# Fitting a nanobody to a hydrophobic surface with charged edges

The site on UPF0215 protein DRO36_02285, from a Candidatus Bathyarchaeota archaeon, is a helix and neighbouring strand where valines and leucines lie among arginines and a serine. A binder has to cover the greasy side chains without stranding polar groups away from water. All structures and binding outcomes here are computed, not measured.

Target: MWCCFCSSSRKIWVENLSFFRLHGVKREIRVVGIDDGNFFLRGVGKVNLVGVVFRGGEWVDGVLRTKIDVDGFDATKKIVKMVRESNHYGQIRVLMLTKICFGRSNIVDVEKVFRGVKRPVIVFMRKPLNMGRLKLRVKDTKNETEKLRVLENLKKEFLRIGKDFWMLLFGVERFDAEKILEITLKNTLPEPLRVARLVALSLNRLKT

Starting nanobody: EVQLVESGGGLVQAGGSLRLSCVASGITSLKEVTAWYRQPPGNERDWVATIIGNIRIYADSVKGRFTVSRDNAKNTLYLQMNSLEPEDTATYYCWDYRDDIWGQGTLVTVSS

This is the structural model for those sequences.
Amino acid sequence: MWCCFCSSSRKIWVENLSFFRLHGVKREIRVVGIDDGNFFLRGVGKVNLVGVVFRGGEWVDGVLRTKIDVDGFDATKKIVKMVRESNHYGQIRVLMLTKICFGRSNIVDVEKVFRGVKRPVIVFMRKPLNMGRLKLRVKDTKNETEKLRVLENLKKEFLRIGKDFWMLLFGVERFDAEKILEITLKNTLPEPLRVARLVALSLNRLKT
Amino acid sequence: EVQLVESGGGLVQAGGSLRLSCVASGITSLKEVTAWYRQPPGNERDWVATIIGNIRIYADSVKGRFTVSRDNAKNTLYLQMNSLEPEDTATYYCWDYRDDIWGQGTLVTVSS
Repeated sequence: MWCCFCSSSRKIWVENLSFFRLHGVKREIRVVGIDDGNFFLRGVGKVNLVGVVFRGGEWVDGVLRTKIDVDGFDATKKIVKMVRESNHYGQIRVLMLTKICFGRSNIVDVEKVFRGVKRPVIVFMRKPLNMGRLKLRVKDTKNETEKLRVLENLKKEFLRIGKDFWMLLFGVERFDAEKILEITLKNTLPEPLRVARLVALSLNRLKT
Repeated sequence: EVQLVESGGGLVQAGGSLRLSCVASGITSLKEVTAWYRQPPGNERDWVATIIGNIRIYADSVKGRFTVSRDNAKNTLYLQMNSLEPEDTATYYCWDYRDDIWGQGTLVTVSS
């Protein structure tokens, strides 16, 4: 047993976990769902990325917006900026995403989102990520090498939740993520994600 | 075929109120018409308010002044606009997300 390991590494490990971990899940937990509308994009330019801040699964506290480049690589920093600069940042306890690729090929480094926002992140999916398809999607796009590095460095296992759902978890344990899902899921999506998708779809309709 | 018809726009002085209506027809029920949008002169269309089930959400610029509601029996979505400001001048649209259609809009002009 090692004093060096116990005193130094363990302290850093515990502080990082405590800083980012949930300490119980309340029914009114603040969750922001982030989406770009999940529809077919045409052309070039910018697309809206929408965050909807929910109190549990019932009340909306706010709507956040930013723009990202179609086929860009700015979604990671734009998500971090949008959330950290919002009036809701102090209350937000968890971020939710439905995917890691927005704006056609704008890959999100979810680990960097987690570390930059300093809040747990749940990627909620109806199917596991298809890494082969994602790699094809980024081929011949700007920042292809960096996008591929993000995809290749994603080592987390997809956790199956119930019959029909899958999750990637950053800074949150399975038990707490399942409670958050129970609070927020009303149909096929958690409400923060469903409403964010609906709003983003409308804002980005003129880009199709 | 689903059609959306907005009405209730007009000229109003600052501080005044208007109630906009959006009537949906066809096979789509009112529950599928979920949002109001507006397009100020010379600017992009922007989101105003959404109603989804019992949830009502608003853009920061209209929160506390506008109320979205609906009447399922009449297939009608409403936007009650109070304390109107000149910056609220725009053509107002409703949108049905399931059929991805828009109405032709109703013009609201707010004078000083």

Numbering is sequential along each chain, without antibody conventions. Substitutions are always in the binder, and each candidate is built on the incumbent, the best design so far.

## 1. I55R, W95Y, D100T

In CDR2, I55 grazes target V60 and E191. In CDR3, W95 packs against target L201 and S202, and D100 forms a salt bridge with target R205.

The variant is predicted to associate far less readily than the incumbent. No reliable pose emerges. Losing a charge pair and shrinking an aromatic ring could both hurt, but their effects cannot be separated.

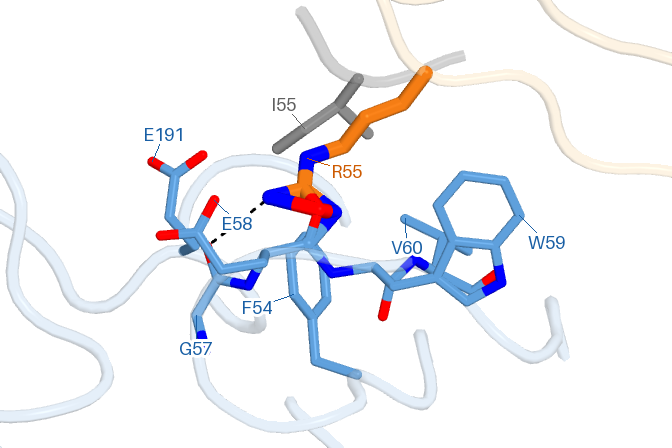
I55R near target V60, E58 and E191, with the old side chain gray, the new one orange and target residues blue. The close-ups each come from a single predicted structure, whose polar contacts are dashed; the text goes by what most predictions agree on, which may be fewer bonds.

## 2. K31L

K31, in CDR1, has no stable contact with the target.

The predicted outcome is no real change in binding. Leucine finds no partner either, and the incumbent stays.

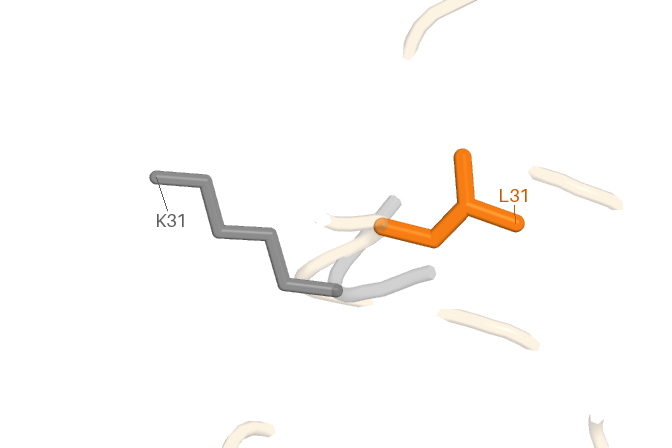
K31L, with no target residue near enough to draw.

## 3. L30S, V33N, G53D

Neither L30 and V33 in CDR1 nor G53 in CDR2 steadily touches the target.

The variant shows better predicted binding and becomes the incumbent. D53 forms a salt bridge with target R194, despite sitting near the like-charged E191, and binder I55 now packs on target V195. S30 and N33 make no lasting contact. The bridge is a plausible cause, though it is not tested alone.

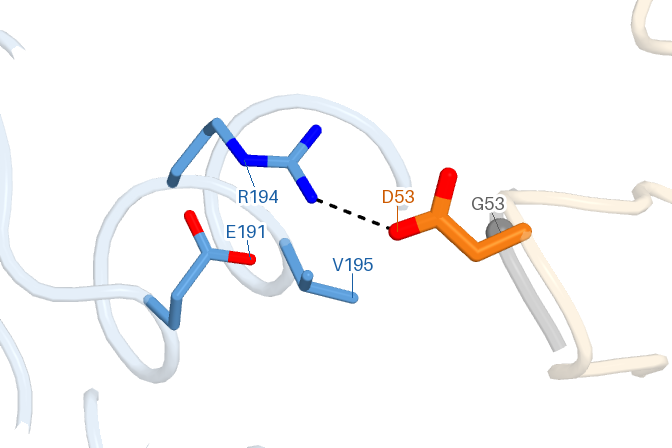
G53D beside target E191, R194 and V195.

## 4. K31L, Y97I, R98D

Y97, in CDR3, lies against target L198 and L201. Binder K31 and R98 have no steady partners.

Here, predicted binding suffers badly. The nanobody adopts a different pose, with I97 on target N38 and L31 and D98 unengaged. K31L was neutral alone, so suspicion falls on the CDR3 pair.

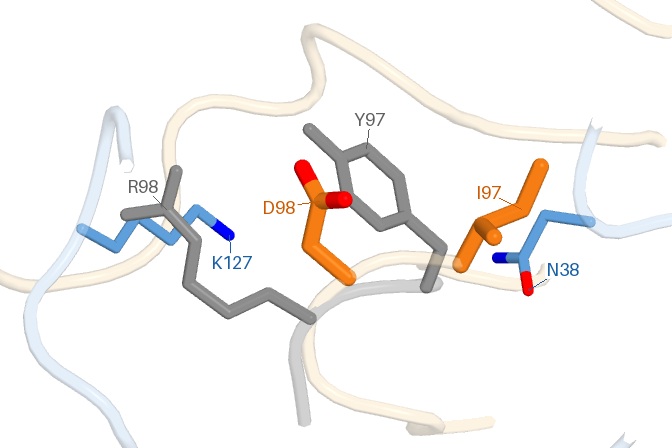
Y97I and R98D, with target N38 and K127.

## 5. I55L

Binder I55 packs against target V60 and V195.

The variant is predicted to associate far more readily and takes over as incumbent. L55 rests on target V63, which binder I57 stops touching. Leucine is the same size as isoleucine but branches farther from the backbone, so the gain probably comes from a better fit against the strand.

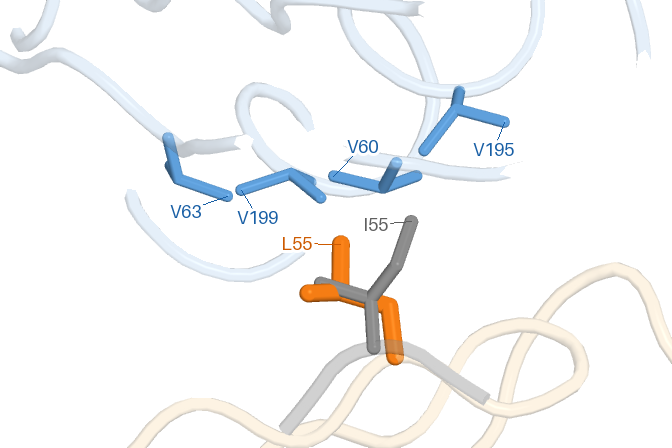
I55L among target V60, V63, V195 and V199.

## 6. T50P, I52N, D53S

In CDR2, T50 hydrogen-bonds to and packs on target S202, I52 covers target V195 and L198, and D53 pairs with target R194.

The predicted outcome is a large loss of binding, with no dependable pose. Proline lacks the hydroxyl, asparagine brings polarity to a greasy patch, and serine has no charge. Any of these could contribute.

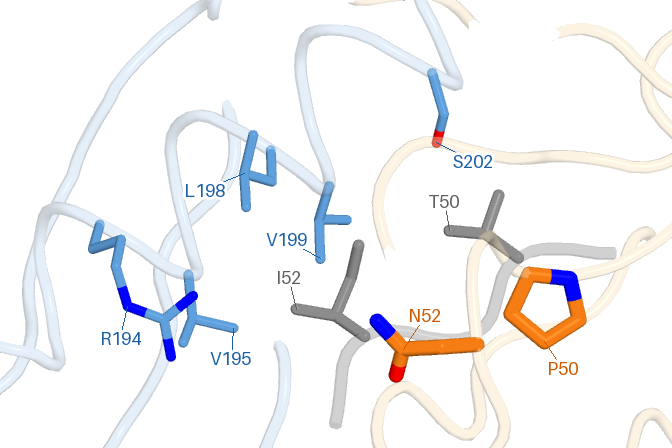
I52N and T50P overlaid on the earlier pose, near target L198, V199 and S202.

## 7. K31L, D53E, Y97I

Binder K31 is unengaged, D53 bridges to target R194 near E191, and Y97 packs on target L198 and L201.

The variant shows better predicted binding, and all three substitutions are carried forward. E53 keeps the bridge without crowding E191, perhaps thanks to its longer reach. I97 packs on target L201 and S202, while L31 stays unengaged. Binder I57 regains target V63, though W95 leaves target L201 and W102 leaves target R205.

K31L and Y97I also appeared in candidate 4, so that loss probably involved R98D or the different CDR2.

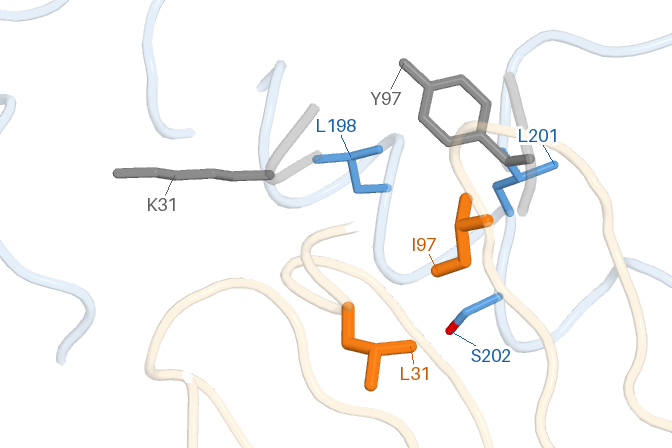
Y97I and K31L, with target L198, L201 and S202.

## 8. I52V

Binder I52 now sits against target L198 and V199.

With this substitution, predicted binding suffers. Valine touches the same residues but has one carbon fewer, and probably fills the space less well.

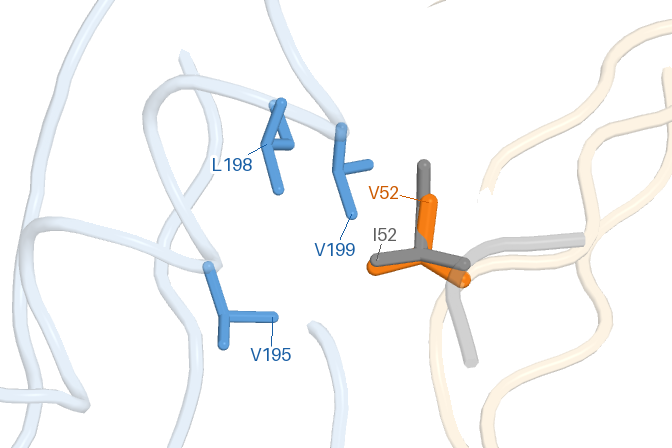
I52V beside target V195, L198 and V199.

## 9. I52L

The same isoleucine, packed on target L198 and V199, is exchanged for its isomer.

The variant is predicted to associate far less readily. Leucine keeps both partners, so the contacts alone do not explain the drop. Together with valine, it suggests that this spot needs both isoleucine's volume and its branching next to the backbone.

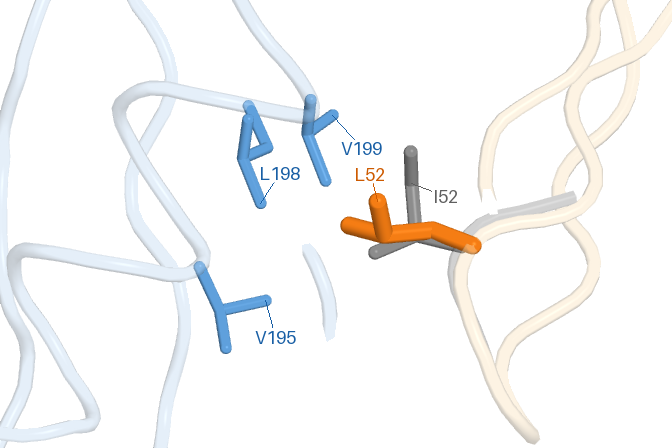
I52L beside target V195, L198 and V199.

## 10. T34M, E53D, R98D

E53 pairs with target R194. Binder T34, in CDR1, and R98 make no steady contact.

The predicted outcome is a loss of binding. D53 keeps the bridge but again lies near target E191, D98 only brushes target L198, and M34 finds no partner. Packing is reshuffled elsewhere, with binder I57 losing target V63. Repulsion from E191 may contribute, but so may the other substitutions.

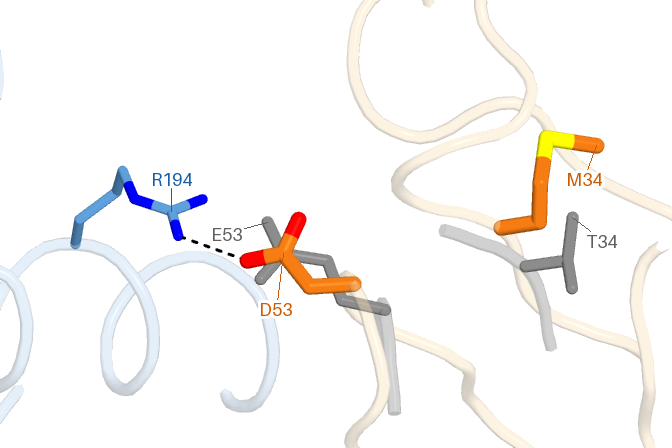
E53D and T34M, with target R194.

## 11. A35N, T50N, D100A

Binder A35, in CDR1, grazes target S202, T50 hydrogen-bonds to that serine, and D100 pairs with target R205.

The variant shows much poorer predicted binding, and no trustworthy pose is found. Two amides may crowd S202, while alanine cannot offset the arginine's charge.

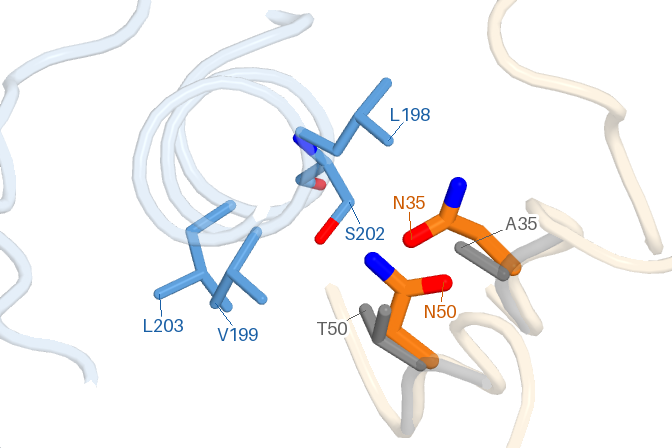
T50N and A35N overlaid on the earlier pose, near target V199, S202 and L203.

## 12. T28N, E53D, L55I

Binder T28, in CDR1, is unengaged, E53 bridges to target R194, and L55 packs on target V63.

For this combination, predicted binding suffers heavily. I55 touches target V60 instead of V63, D53 is back near target E191, and N28 has no partner. The loss fits the isolated preference for leucine in candidate 5, possibly compounded by the shorter acid.

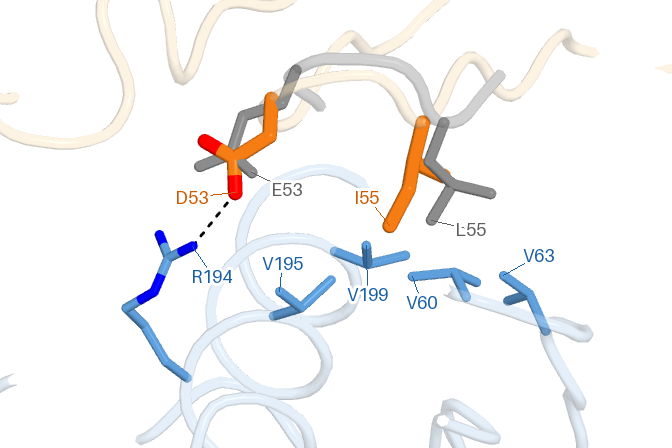
L55I and E53D, with target V60, V63 and R194.

## 13. N33K, T50Y, D100E

Binder N33 brushes target L198, T50 hydrogen-bonds to target S202, and D100 pairs with target R205.

The variant is predicted to associate far less readily. K33 packs on L198 and E100 keeps the bridge, but Y50 lies against target V199 and S202 without the hydrogen bond. The pose shifts, and binder L55 and I57 both lose target V63. Tyrosine's bulk may be displacing the loop.

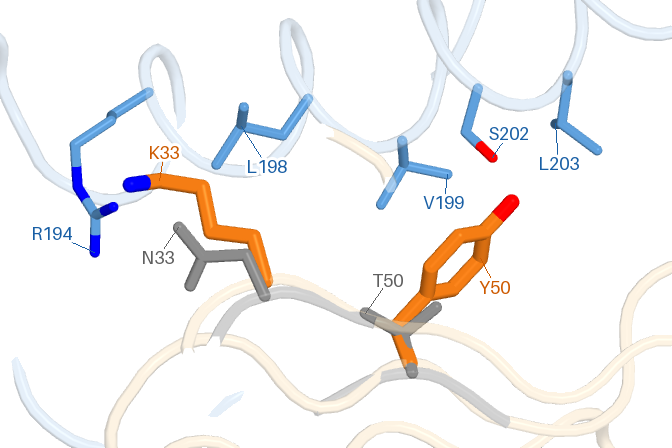
T50Y and N33K, with target L198, V199 and S202.

## 14. I57V

I57, in CDR2, spans target V63 and V199.

The predicted outcome is essentially unchanged binding, so the incumbent keeps I57. Valine retains V63 and gives up V199, suggesting that the latter contact adds little.

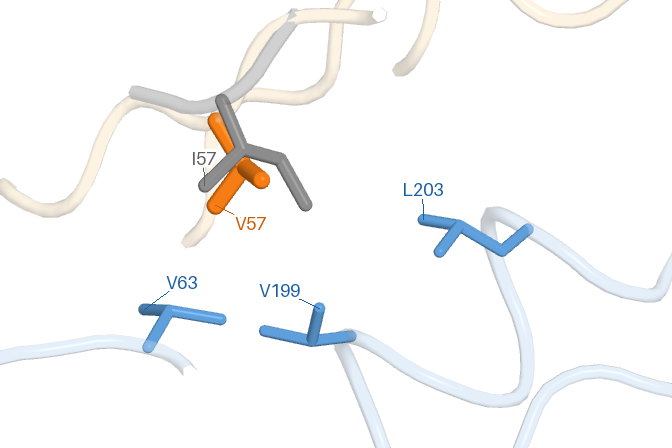
I57V near target V63, V199 and L203.

## 15. E53R, I97M, D100V

Binder E53 and D100 pair with target R194 and R205 respectively, and I97 packs on target L201 and S202.

The variant shows much poorer predicted binding. R53 finds salt bridges with target E58 and E191 and packs on F54, but sits near the like-charged R194. M97 moves to target L198, and V100 makes no steady contact. The new charge pairs apparently cannot make up for the lost bridges and altered packing.

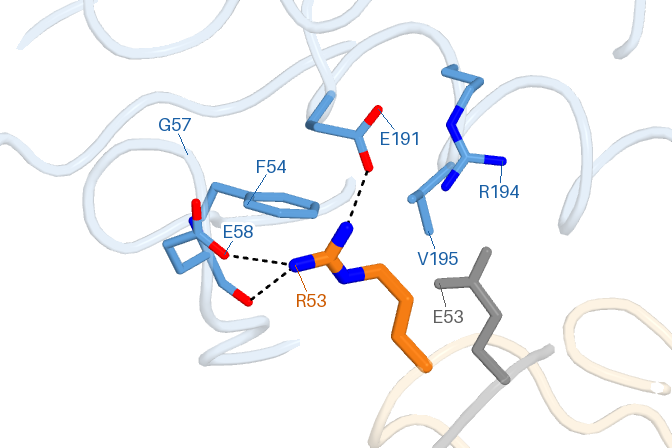
E53R among target F54, E58, E191 and R194.

## 16. T50N

Binder T50 both hydrogen-bonds to and packs against target S202.

On this change, predicted binding suffers. Asparagine keeps the hydrogen bond but not the packing. Binder L55 also loses target V63, and I97 trades target L201 and S202 for L198. Threonine's compact, branched shape seems to matter alongside its hydroxyl.

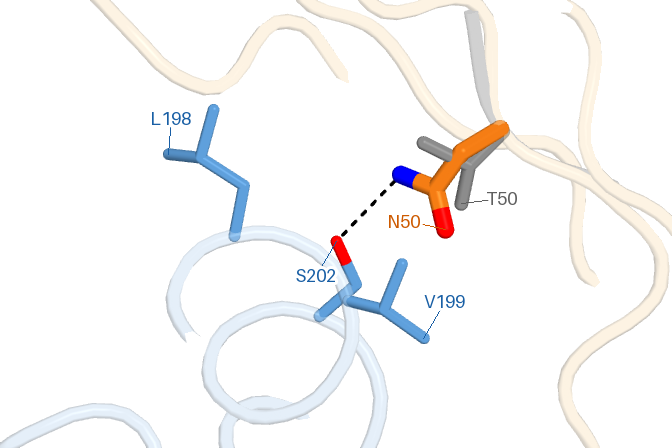
T50N beside target L198, V199 and S202.

## 17. N33V, I52L, I57W

Binder N33 grazes target L198, I52 packs on target L198 and V199, and I57 covers target V63 and V199.

The variant is predicted to associate far less readily and has no convincing pose. I52L was already very costly alone, so this says little about the valine or tryptophan.

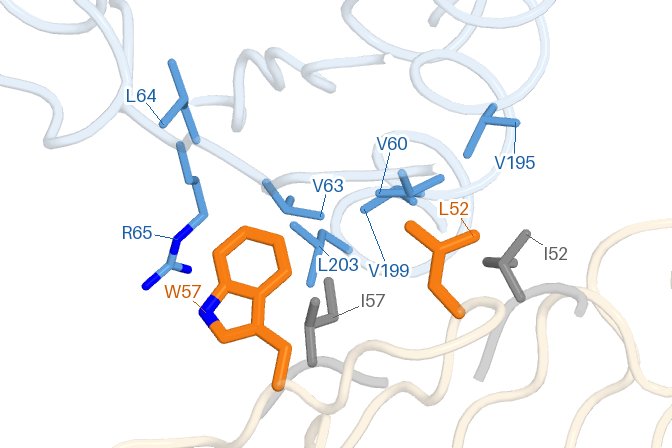
I57W and I52L, with target V63, L198, V199 and L203.

## What this target asks of a binder

The best design is candidate 7, carrying L30S, K31L, V33N, G53E, I55L and Y97I. It has a confidently modelled interface and is predicted to bind far better than the start.

Final sequence: EVQLVESGGGLVQAGGSLRLSCVASGITSSLENTAWYRQPPGNERDWVATIIENLRIYADSVKGRFTVSRDNAKNTLYLQMNSLEPEDTATYYCWDIRDDIWGQGTLVTVSS

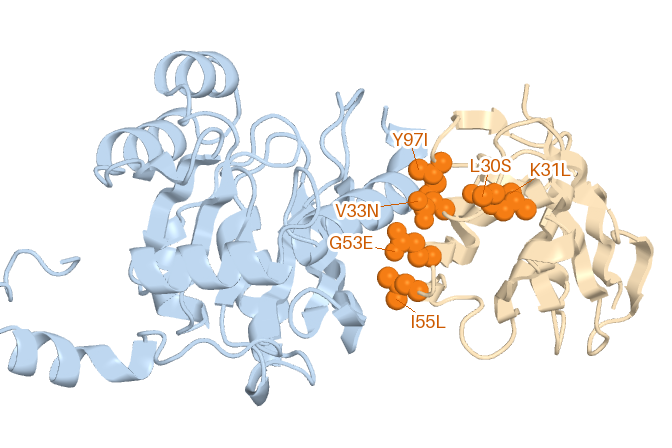
The final complex, with the target pale blue, the binder pale orange and substituted side chains as orange spheres.

The predictions favor precisely shaped aliphatic side chains in CDR2: I52 against target L198 and V199, L55 against target V63, and isoleucine or valine at 57. Binder T50 suits target S202 by combining a hydrogen bond with close packing. These preferences rest on single substitutions.

Evidence from combined substitutions favors acids facing the target's arginines: E53 at R194, clear of E191, and D100 at R205. Binder I97 and W95 cover the helix from L201 to R205. Framework residues complete the interface, with Y37 and W102 on target L206 and W47 on target R65 and L203, although none was varied.

The predictions argue against leucine or valine at binder position 52, isoleucine at 55 and asparagine at 50. Less directly, they discourage bulk at 50, an acid at 98 and removing the negative charge at 53 or 100. Hydrophobicity alone appears insufficient here, since swapping leucine and isoleucine has large predicted effects in opposite directions at 52 and 55.